Swapping side chains on a nanobody against UPF0301 protein R00917

We start with a 118-residue nanobody, modelled with all three CDR loops against its target, UPF0301 protein R00917 from Rhizobium meliloti.

The target sequence: MAKNVLHTIRERGFLDGQFLIAMPGMFDTNFARTVIFVCAHSEDGAMGFILNRPQRLTFPDVLLHLQLLDPDEAIRLPSATREFQIQAGGPVETGRGFVLHSDDYLSDSSIPVSDDICLTATLDIVRAISRGEGPLKATMLLGYAGWGPGQLEAEITQNGWLTCPAQEELIFSRDLDEKYDRALALMGVSPAMLSTDSGHA

The starting binder: QWQLVESGGGLVQAGGSLRLSCTASGFTISGFNMGWYRQTAGNEREWVAFIITPLLPSYADSVKGRFTISRDNAKNTVYLQMNSLKPEDTAVYYCATFNNFLSEKISWGQGTPVTVSS

Predicted structure:
Amino acid sequence: MAKNVLHTIRERGFLDGQFLIAMPGMFDTNFARTVIFVCAHSEDGAMGFILNRPQRLTFPDVLLHLQLLDPDEAIRLPSATREFQIQAGGPVETGRGFVLHSDDYLSDSSIPVSDDICLTATLDIVRAISRGEGPLKATMLLGYAGWGPGQLEAEITQNGWLTCPAQEELIFSRDLDEKYDRALALMGVSPAMLSTDSGHA
Amino acid sequence: QWQLVESGGGLVQAGGSLRLSCTASGFTISGFNMGWYRQTAGNEREWVAFIITPLLPSYADSVKGRFTISRDNAKNTVYLQMNSLKPEDTAVYYCATFNNFLSEKISWGQGTPVTVSS
Repeated sequence: MAKNVLHTIRERGFLDGQFLIAMPGMFDTNFARTVIFVCAHSEDGAMGFILNRPQRLTFPDVLLHLQLLDPDEAIRLPSATREFQIQAGGPVETGRGFVLHSDDYLSDSSIPVSDDICLTATLDIVRAISRGEGPLKATMLLGYAGWGPGQLEAEITQNGWLTCPAQEELIFSRDLDEKYDRALALMGVSPAMLSTDSGHA
Repeated sequence: QWQLVESGGGLVQAGGSLRLSCTASGFTISGFNMGWYRQTAGNEREWVAFIITPLLPSYADSVKGRFTISRDNAKNTVYLQMNSLKPEDTAVYYCATFNNFLSEKISWGQGTPVTVSS
């Protein structure tokens, strides 16, 4: 019943700082087998980042686009900087970049989104990373996932998502292909437990 | 030509409230980081509030709990609701856009003065 669901949601609180793990019934190809970090959740909606979708753009590509790198300078970038990870964060505003990062880097535009995790969406952090002066741990997301008021709560009620507290190691892991299974393991859940069709025809 | 026009400033007694508006023309604000800064004579502009998406505002410590930044993309406008005003909030308030990673325009408004009397 809708009233029981609302009561349960109020008792659990909002889901900022949590992972969402897509259930098998997630037919939207943008979200099938995704792990999402929820960075904001309130009565006004929710926002998060997909953590396990690759992006074909490289960090040098981003630097060239932003005119922060001349083509001749690309060969001088340290390999760790050249290989800085960029991911597809979601279908909303795919032309916008966001950096989830450890709190050893802070600027005026940095926003705390979890214990020891910040979000920065301005050029200062991109410049810092390009110079080897960025945060110890970071990943760049292009685009984000968004939910309107009540939408995420309804999707959870309809068995769209499992939820669990986020873990920093999983946020920043470069092994995107294993993130879904690792997130399920945090909950003690196997893929077989997620099947919506237990029969074999 | 991109323009930001602030309004809503004025004279108010300590403890009072004002709502500042910043209306954009020549571009749509929906893809941009937006912020409010303030400046007293002889000093550098001080950051007040920043909004990345409607769900991700951030505030300077001196205004947390008293000021609220918001945006109305349909009206192409950003707001700063200022409550419990103090004399030290007296300044010229400026609206600004910020570059995001893949959008290259930065713009400032001309400012709206706020005076908070004791």

Numbering runs sequentially along each chain, with no antibody scheme. However plausible they look, all structures and binding effects here are computed, not measured.

In CDR1, binder Gly31 and Asn33 hydrogen-bond to target Arg96. CDR2 lays Ile52, Thr53 and Leu56 across a largely hydrophobic patch that includes target Met47, Phe98 and Ile111. CDR3 reaches toward the target helix carrying Leu123 and Val126.

Our first mutant is F101V, in CDR3. The phenylalanine lies against target Gly97, Phe98, Val99, Ala121, Thr122, Val126 and Met140. The swap is predicted to strengthen binding, and we keep it. Valine retains Gly97, Ala121, Val126 and Met140, while binder Asn99 gains a hydrogen bond to the backbone of target Leu123, and binder Leu102 reaches target Val62 and His65. A smaller hydrophobic group probably lets the loop settle more comfortably.

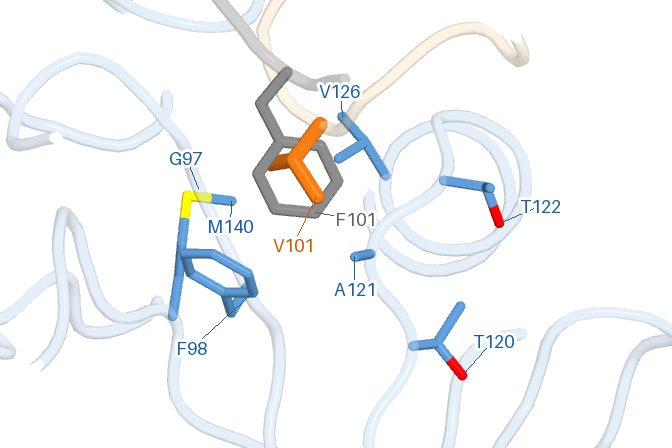
F101V, with the old side chain gray, the new one orange, and target residues including Gly97, Ala121, Val126 and Met140 blue. Each close-up shows one of several predicted models, with close polar atoms joined by dashes; the text follows the consensus of the predictions, so the two can differ.

Next we pair F32L in CDR1 with P57K in CDR2. The phenylalanine only grazes target Arg96, and the proline target Ile111. Predicted affinity is about the same, so neither is adopted. Contacts shift elsewhere, with binder Tyr37 bonding to target Asp108 and binder Asn99 losing its hydrogen bond, and the changes may cancel.

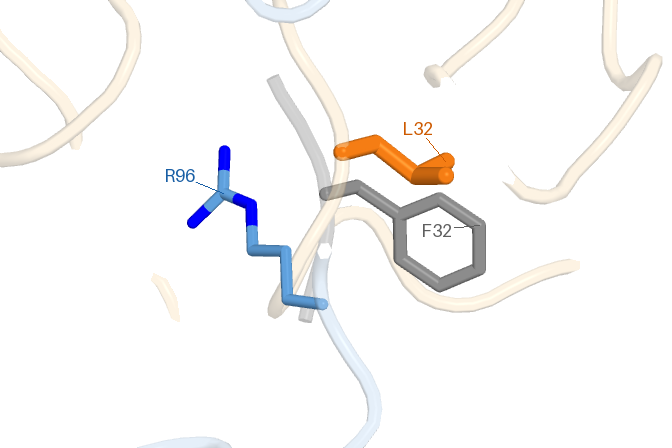
F32L beside target Arg96.

Now take I52K with S103F. In CDR2, Ile52 nestles against target Phe98, Ile111 and Ala121, its backbone bonding to Arg96. In CDR3, Ser103 brushes target Leu66. Computed binding goes down sharply, and the binder cannot be placed reliably. A charge in that hydrophobic patch is a plausible cause, but the bulky phenylalanine could contribute too.

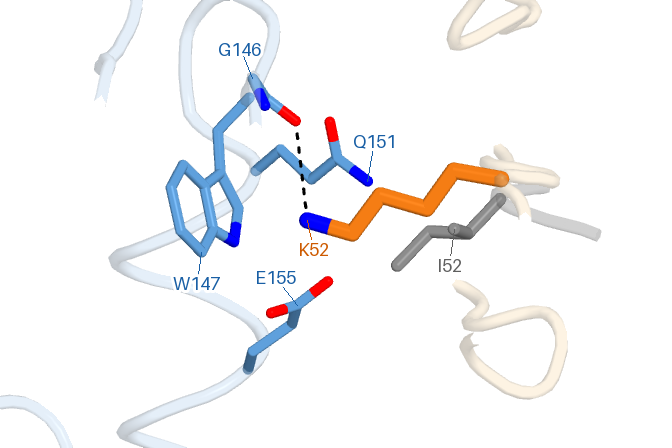
I52K, with the old binder laid onto the new pose, near target Gly146, Trp147, Gln151 and Glu155.

N99H changes the CDR3 asparagine that rests on target Leu123 and bonds to its backbone. The mutant comes out level in the prediction and is set aside. Histidine keeps the packing without the hydrogen bond, which suggests that this bond is dispensable.

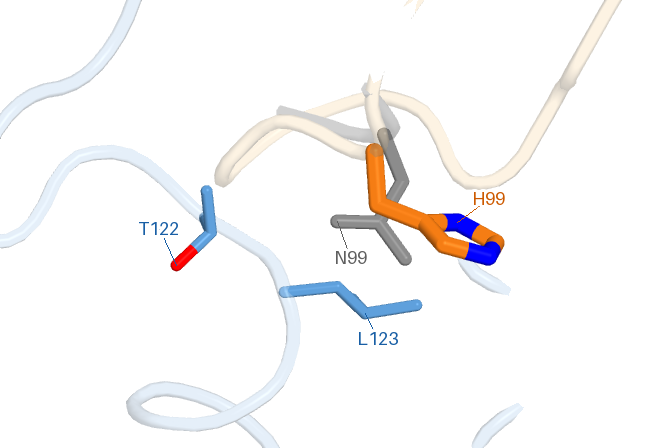
N99H with target Thr122 and Leu123.

With L56Y we replace a CDR2 leucine that sits against target Cys39 and Met47. Predicted affinity is far lower. No trustworthy pose emerges, so we can only infer that this spot lacks room for a larger ring with a polar tip.

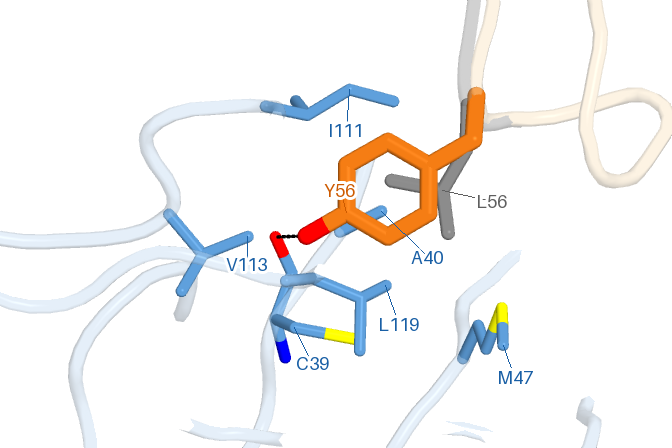
L56Y among target residues including Cys39, Met47, Ile111 and Leu119.

E104L changes a CDR3 glutamate that leans on target Leu123 and forms a salt bridge with target Arg127. This is expected to hurt badly, and again the pose is uncertain. Either losing the charge or adding a greasy side chain could be responsible, and this mutant alone cannot tell us which.

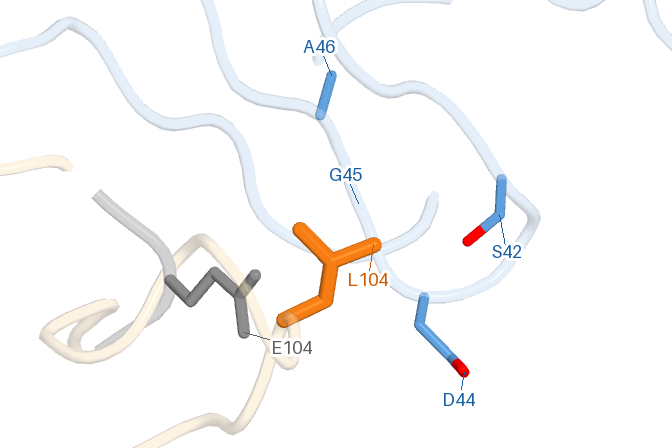
E104L, with the old binder laid onto the new pose, near target Ser42, Asp44, Gly45 and Ala46.

F32L and P57K now return together with F98M in CDR3. The old residues lightly touch target Arg96, Ile111 and Thr122, respectively. The trio comes out slightly ahead in the prediction, and all three enter the best design so far. Since the pair alone was neutral, methionine seems to tip the balance. It has no lasting contact with the target, so the contacts do not explain the gain.

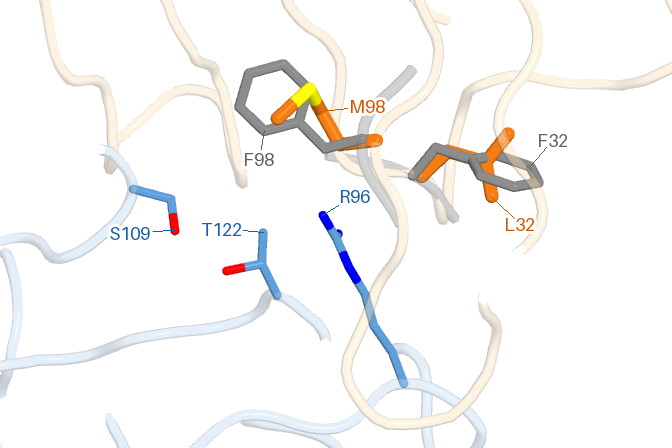
F98M and F32L with target Arg96, Ser109 and Thr122.

The next mutant combines N33Q and S103A. Binder Asn33 hydrogen-bonds to target Arg96 and the backbone of Ala121, while binder Ser103 skims target Leu66. Computed binding hardly moves, and we keep neither. The longer glutamine loses those bonds, and alanine sits much as serine did. Extra packing by binder Leu56 and Ser58 may compensate.

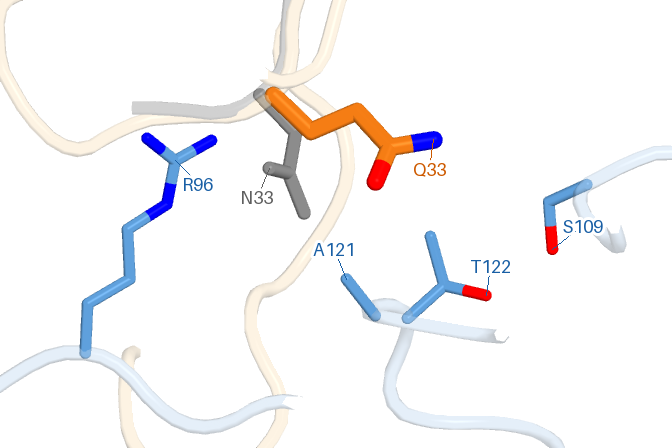
N33Q with target Arg96, Ser109, Ala121 and Thr122.

Consider three CDR2 swaps together: I52D, T53H and S58N. Ile52 occupies its hydrophobic patch, Thr53 meets target Met47 and Tyr144, and Ser58 grazes target Asp108, Ser110 and Ile111. The combination is predicted to weaken binding. Aspartate forms a salt bridge with target Arg96, histidine keeps threonine's partners, and asparagine bonds to the backbone of target Ser110. But the isoleucine's packing is gone, as is binder Asn33's bond to Arg96. The new polar contacts probably cannot repay those losses, though no single swap can be blamed.

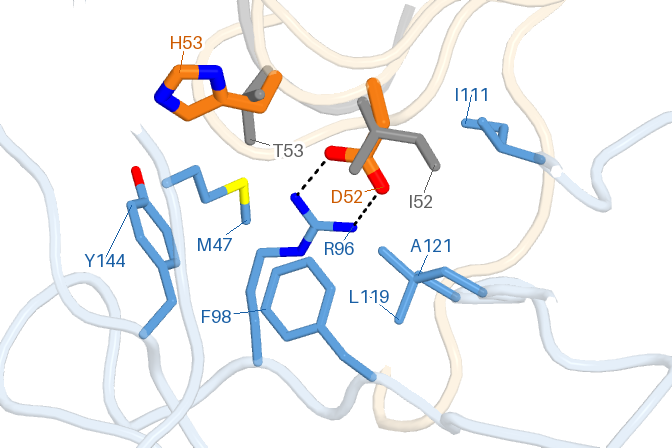
I52D and T53H with target residues including Met47, Arg96, Phe98 and Tyr144.

N100W changes a CDR3 asparagine in faint contact with target Ala121, Thr122 and Leu123. It comes out far behind in the prediction. Tryptophan lies against target Gly95 and Arg96, but binder Gly31 loses its bond to that arginine, and binder Val101 leaves target Ala121. The big ring seems to make its contacts by displacing others.

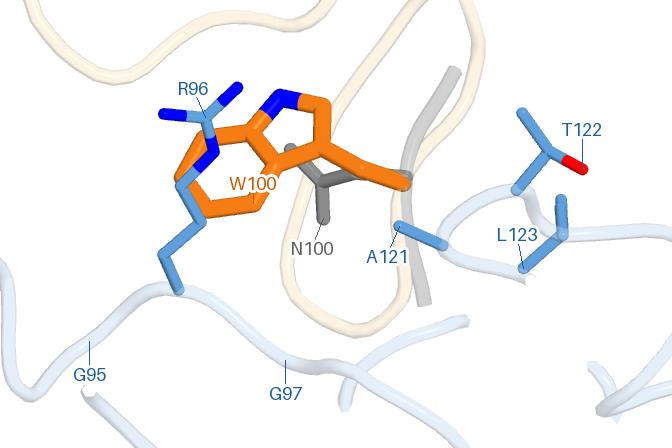
N100W with target Gly95 to Gly97 and Ala121 to Leu123.

In the same loop we try N99D with N100D. The first asparagine packs against and bonds to target Leu123, and the second skims Ala121 to Leu123. Predicted affinity is higher, and both swaps are carried forward. The aspartates make the same contacts, but binder Arg71 no longer sits close to target Arg96. Added negative charge may ease repulsion between the proteins, though we cannot divide the credit.

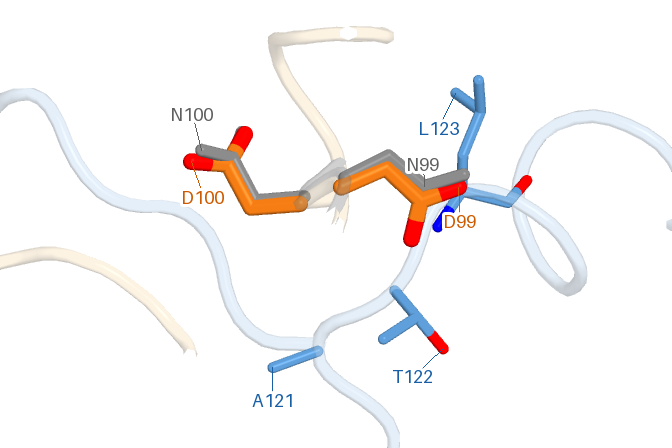
N99D and N100D with target Ala121, Thr122 and Leu123.

D99V then replaces the aspartate that bonds to the backbone of target Leu123. Computed binding goes down. Valine still touches Leu123 and bonds to it backbone to backbone, while binder Glu104 loses its hold on target Leu123 and Arg127. Perhaps a branched, nonpolar residue suits this part of the loop less well than a polar one.

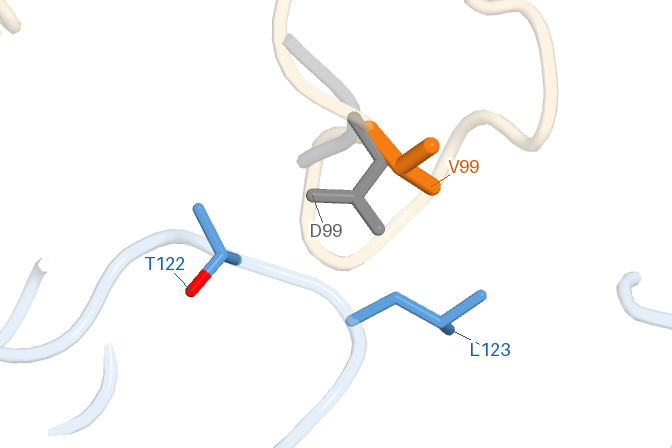
D99V beside target Thr122 and Leu123.

P54S changes a CDR2 proline with no persistent target contact. The swap is expected to help slightly, and it joins the best design so far. Serine makes no lasting contact either, so the interface offers no explanation. A less constrained loop is one possibility.

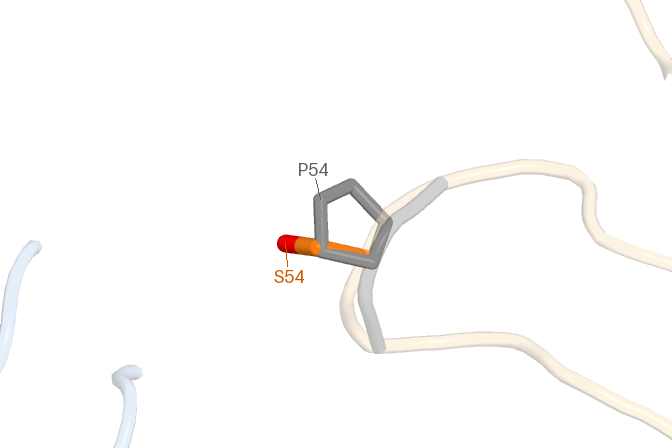
P54S, with no target residue near enough to draw.

Now we combine S54E, D99S and E104D. Binder Ser54 is clear of the target, Asp99 bonds to target Leu123, and binder Glu104 pairs with target Arg127. Predicted affinity is essentially unchanged, and none is kept. Position 54 stays clear and serine preserves the contacts at 99, but the shorter aspartate at 104 loses the salt bridge. A new bond from binder Trp47 to target Asp108 may offset that.

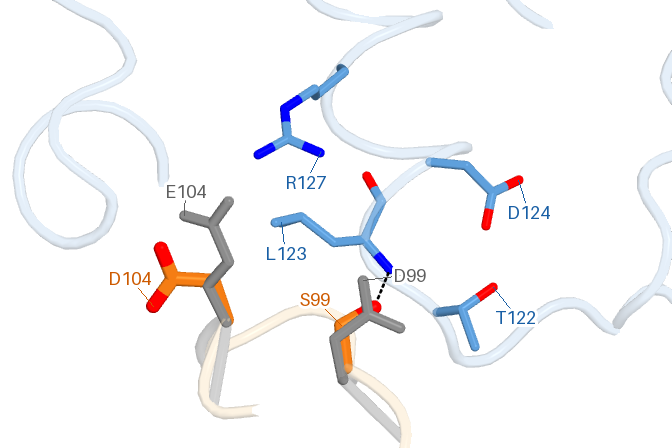
D99S and E104D with target Thr122, Leu123, Asp124 and Arg127.

D100N comes with I106T, both in CDR3. The aspartate brushes target Ala121 to Leu123, and the isoleucine has no regular target partner. The prediction is a tie, so the design stays as it is. Both new residues sit like the old ones, hinting that a charge at 100 is not essential.

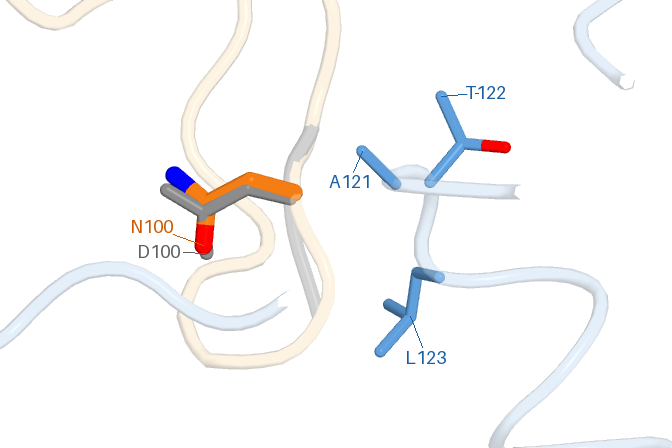
D100N with target Ala121, Thr122 and Leu123.

L32D alters the CDR1 leucine that just reaches target Arg96. It is expected neither to help nor to hurt, and is left out. Aspartate also only grazes the arginine, apparently too peripheral to form a salt bridge.

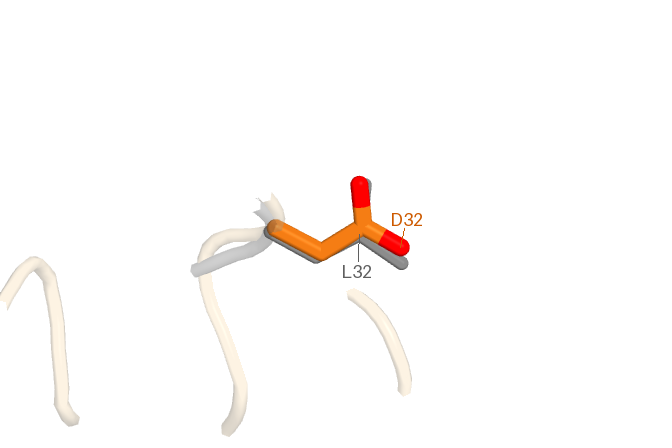
L32D, with no target residue within drawing range.

E104S replaces the glutamate that lies on target Leu123 and pairs with Arg127. Computed binding holds steady, and glutamate stays. Serine gives up the salt bridge and only skims target Leu66 and Leu123. So the large predicted loss with E104L probably reflects what leucine introduces more than the missing charge.

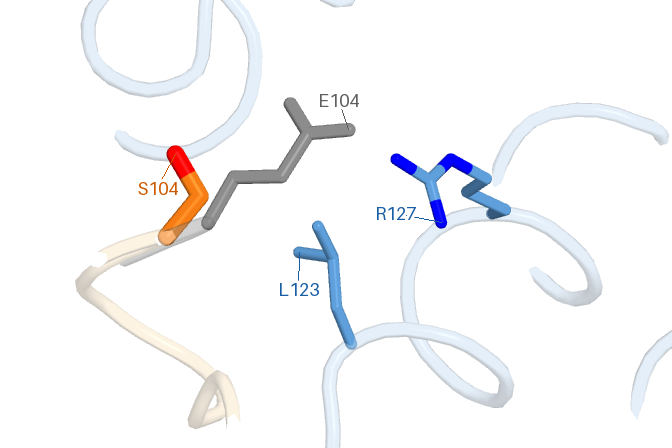
E104S with target Leu123 and Arg127.

The best design overall carries F32L, P54S, P57K, F98M, N99D, N100D and F101V. It comes out far ahead of the start in the prediction, with a confidently modelled interface.

Its sequence: QWQLVESGGGLVQAGGSLRLSCTASGFTISGLNMGWYRQTAGNEREWVAFIITSLLKSYADSVKGRFTISRDNAKNTVYLQMNSLKPEDTAVYYCATMDDVLSEKISWGQGTPVTVSS

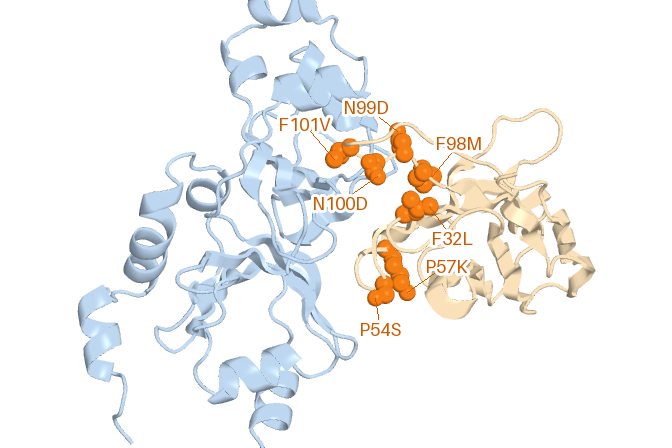
The final complex, with the target pale blue, the binder pale orange, and side chains that differ from the start as orange spheres.

So what does this target want? The predictions favor moderately sized hydrophobic residues at the core: binder Ile52 against target Phe98 and Ile111, binder Leu56 against target Cys39 and Met47, and binder Val101, in preference to phenylalanine, against target Val126 and Met140.

Around that core they favor polar residues. Binder Gly31 and Asn33 hold target Arg96, and a polar side chain at binder position 99 meets target Leu123. Aspartates at 99 and 100 help predicted binding as a pair, though neither charge appears indispensable, and position 104 accepts serine as readily as glutamate.

The predictions argue against tyrosine at binder position 56, tryptophan at 100, valine at 99 and leucine at 104. They also disfavor a charge at 52, although that was tested only alongside other swaps.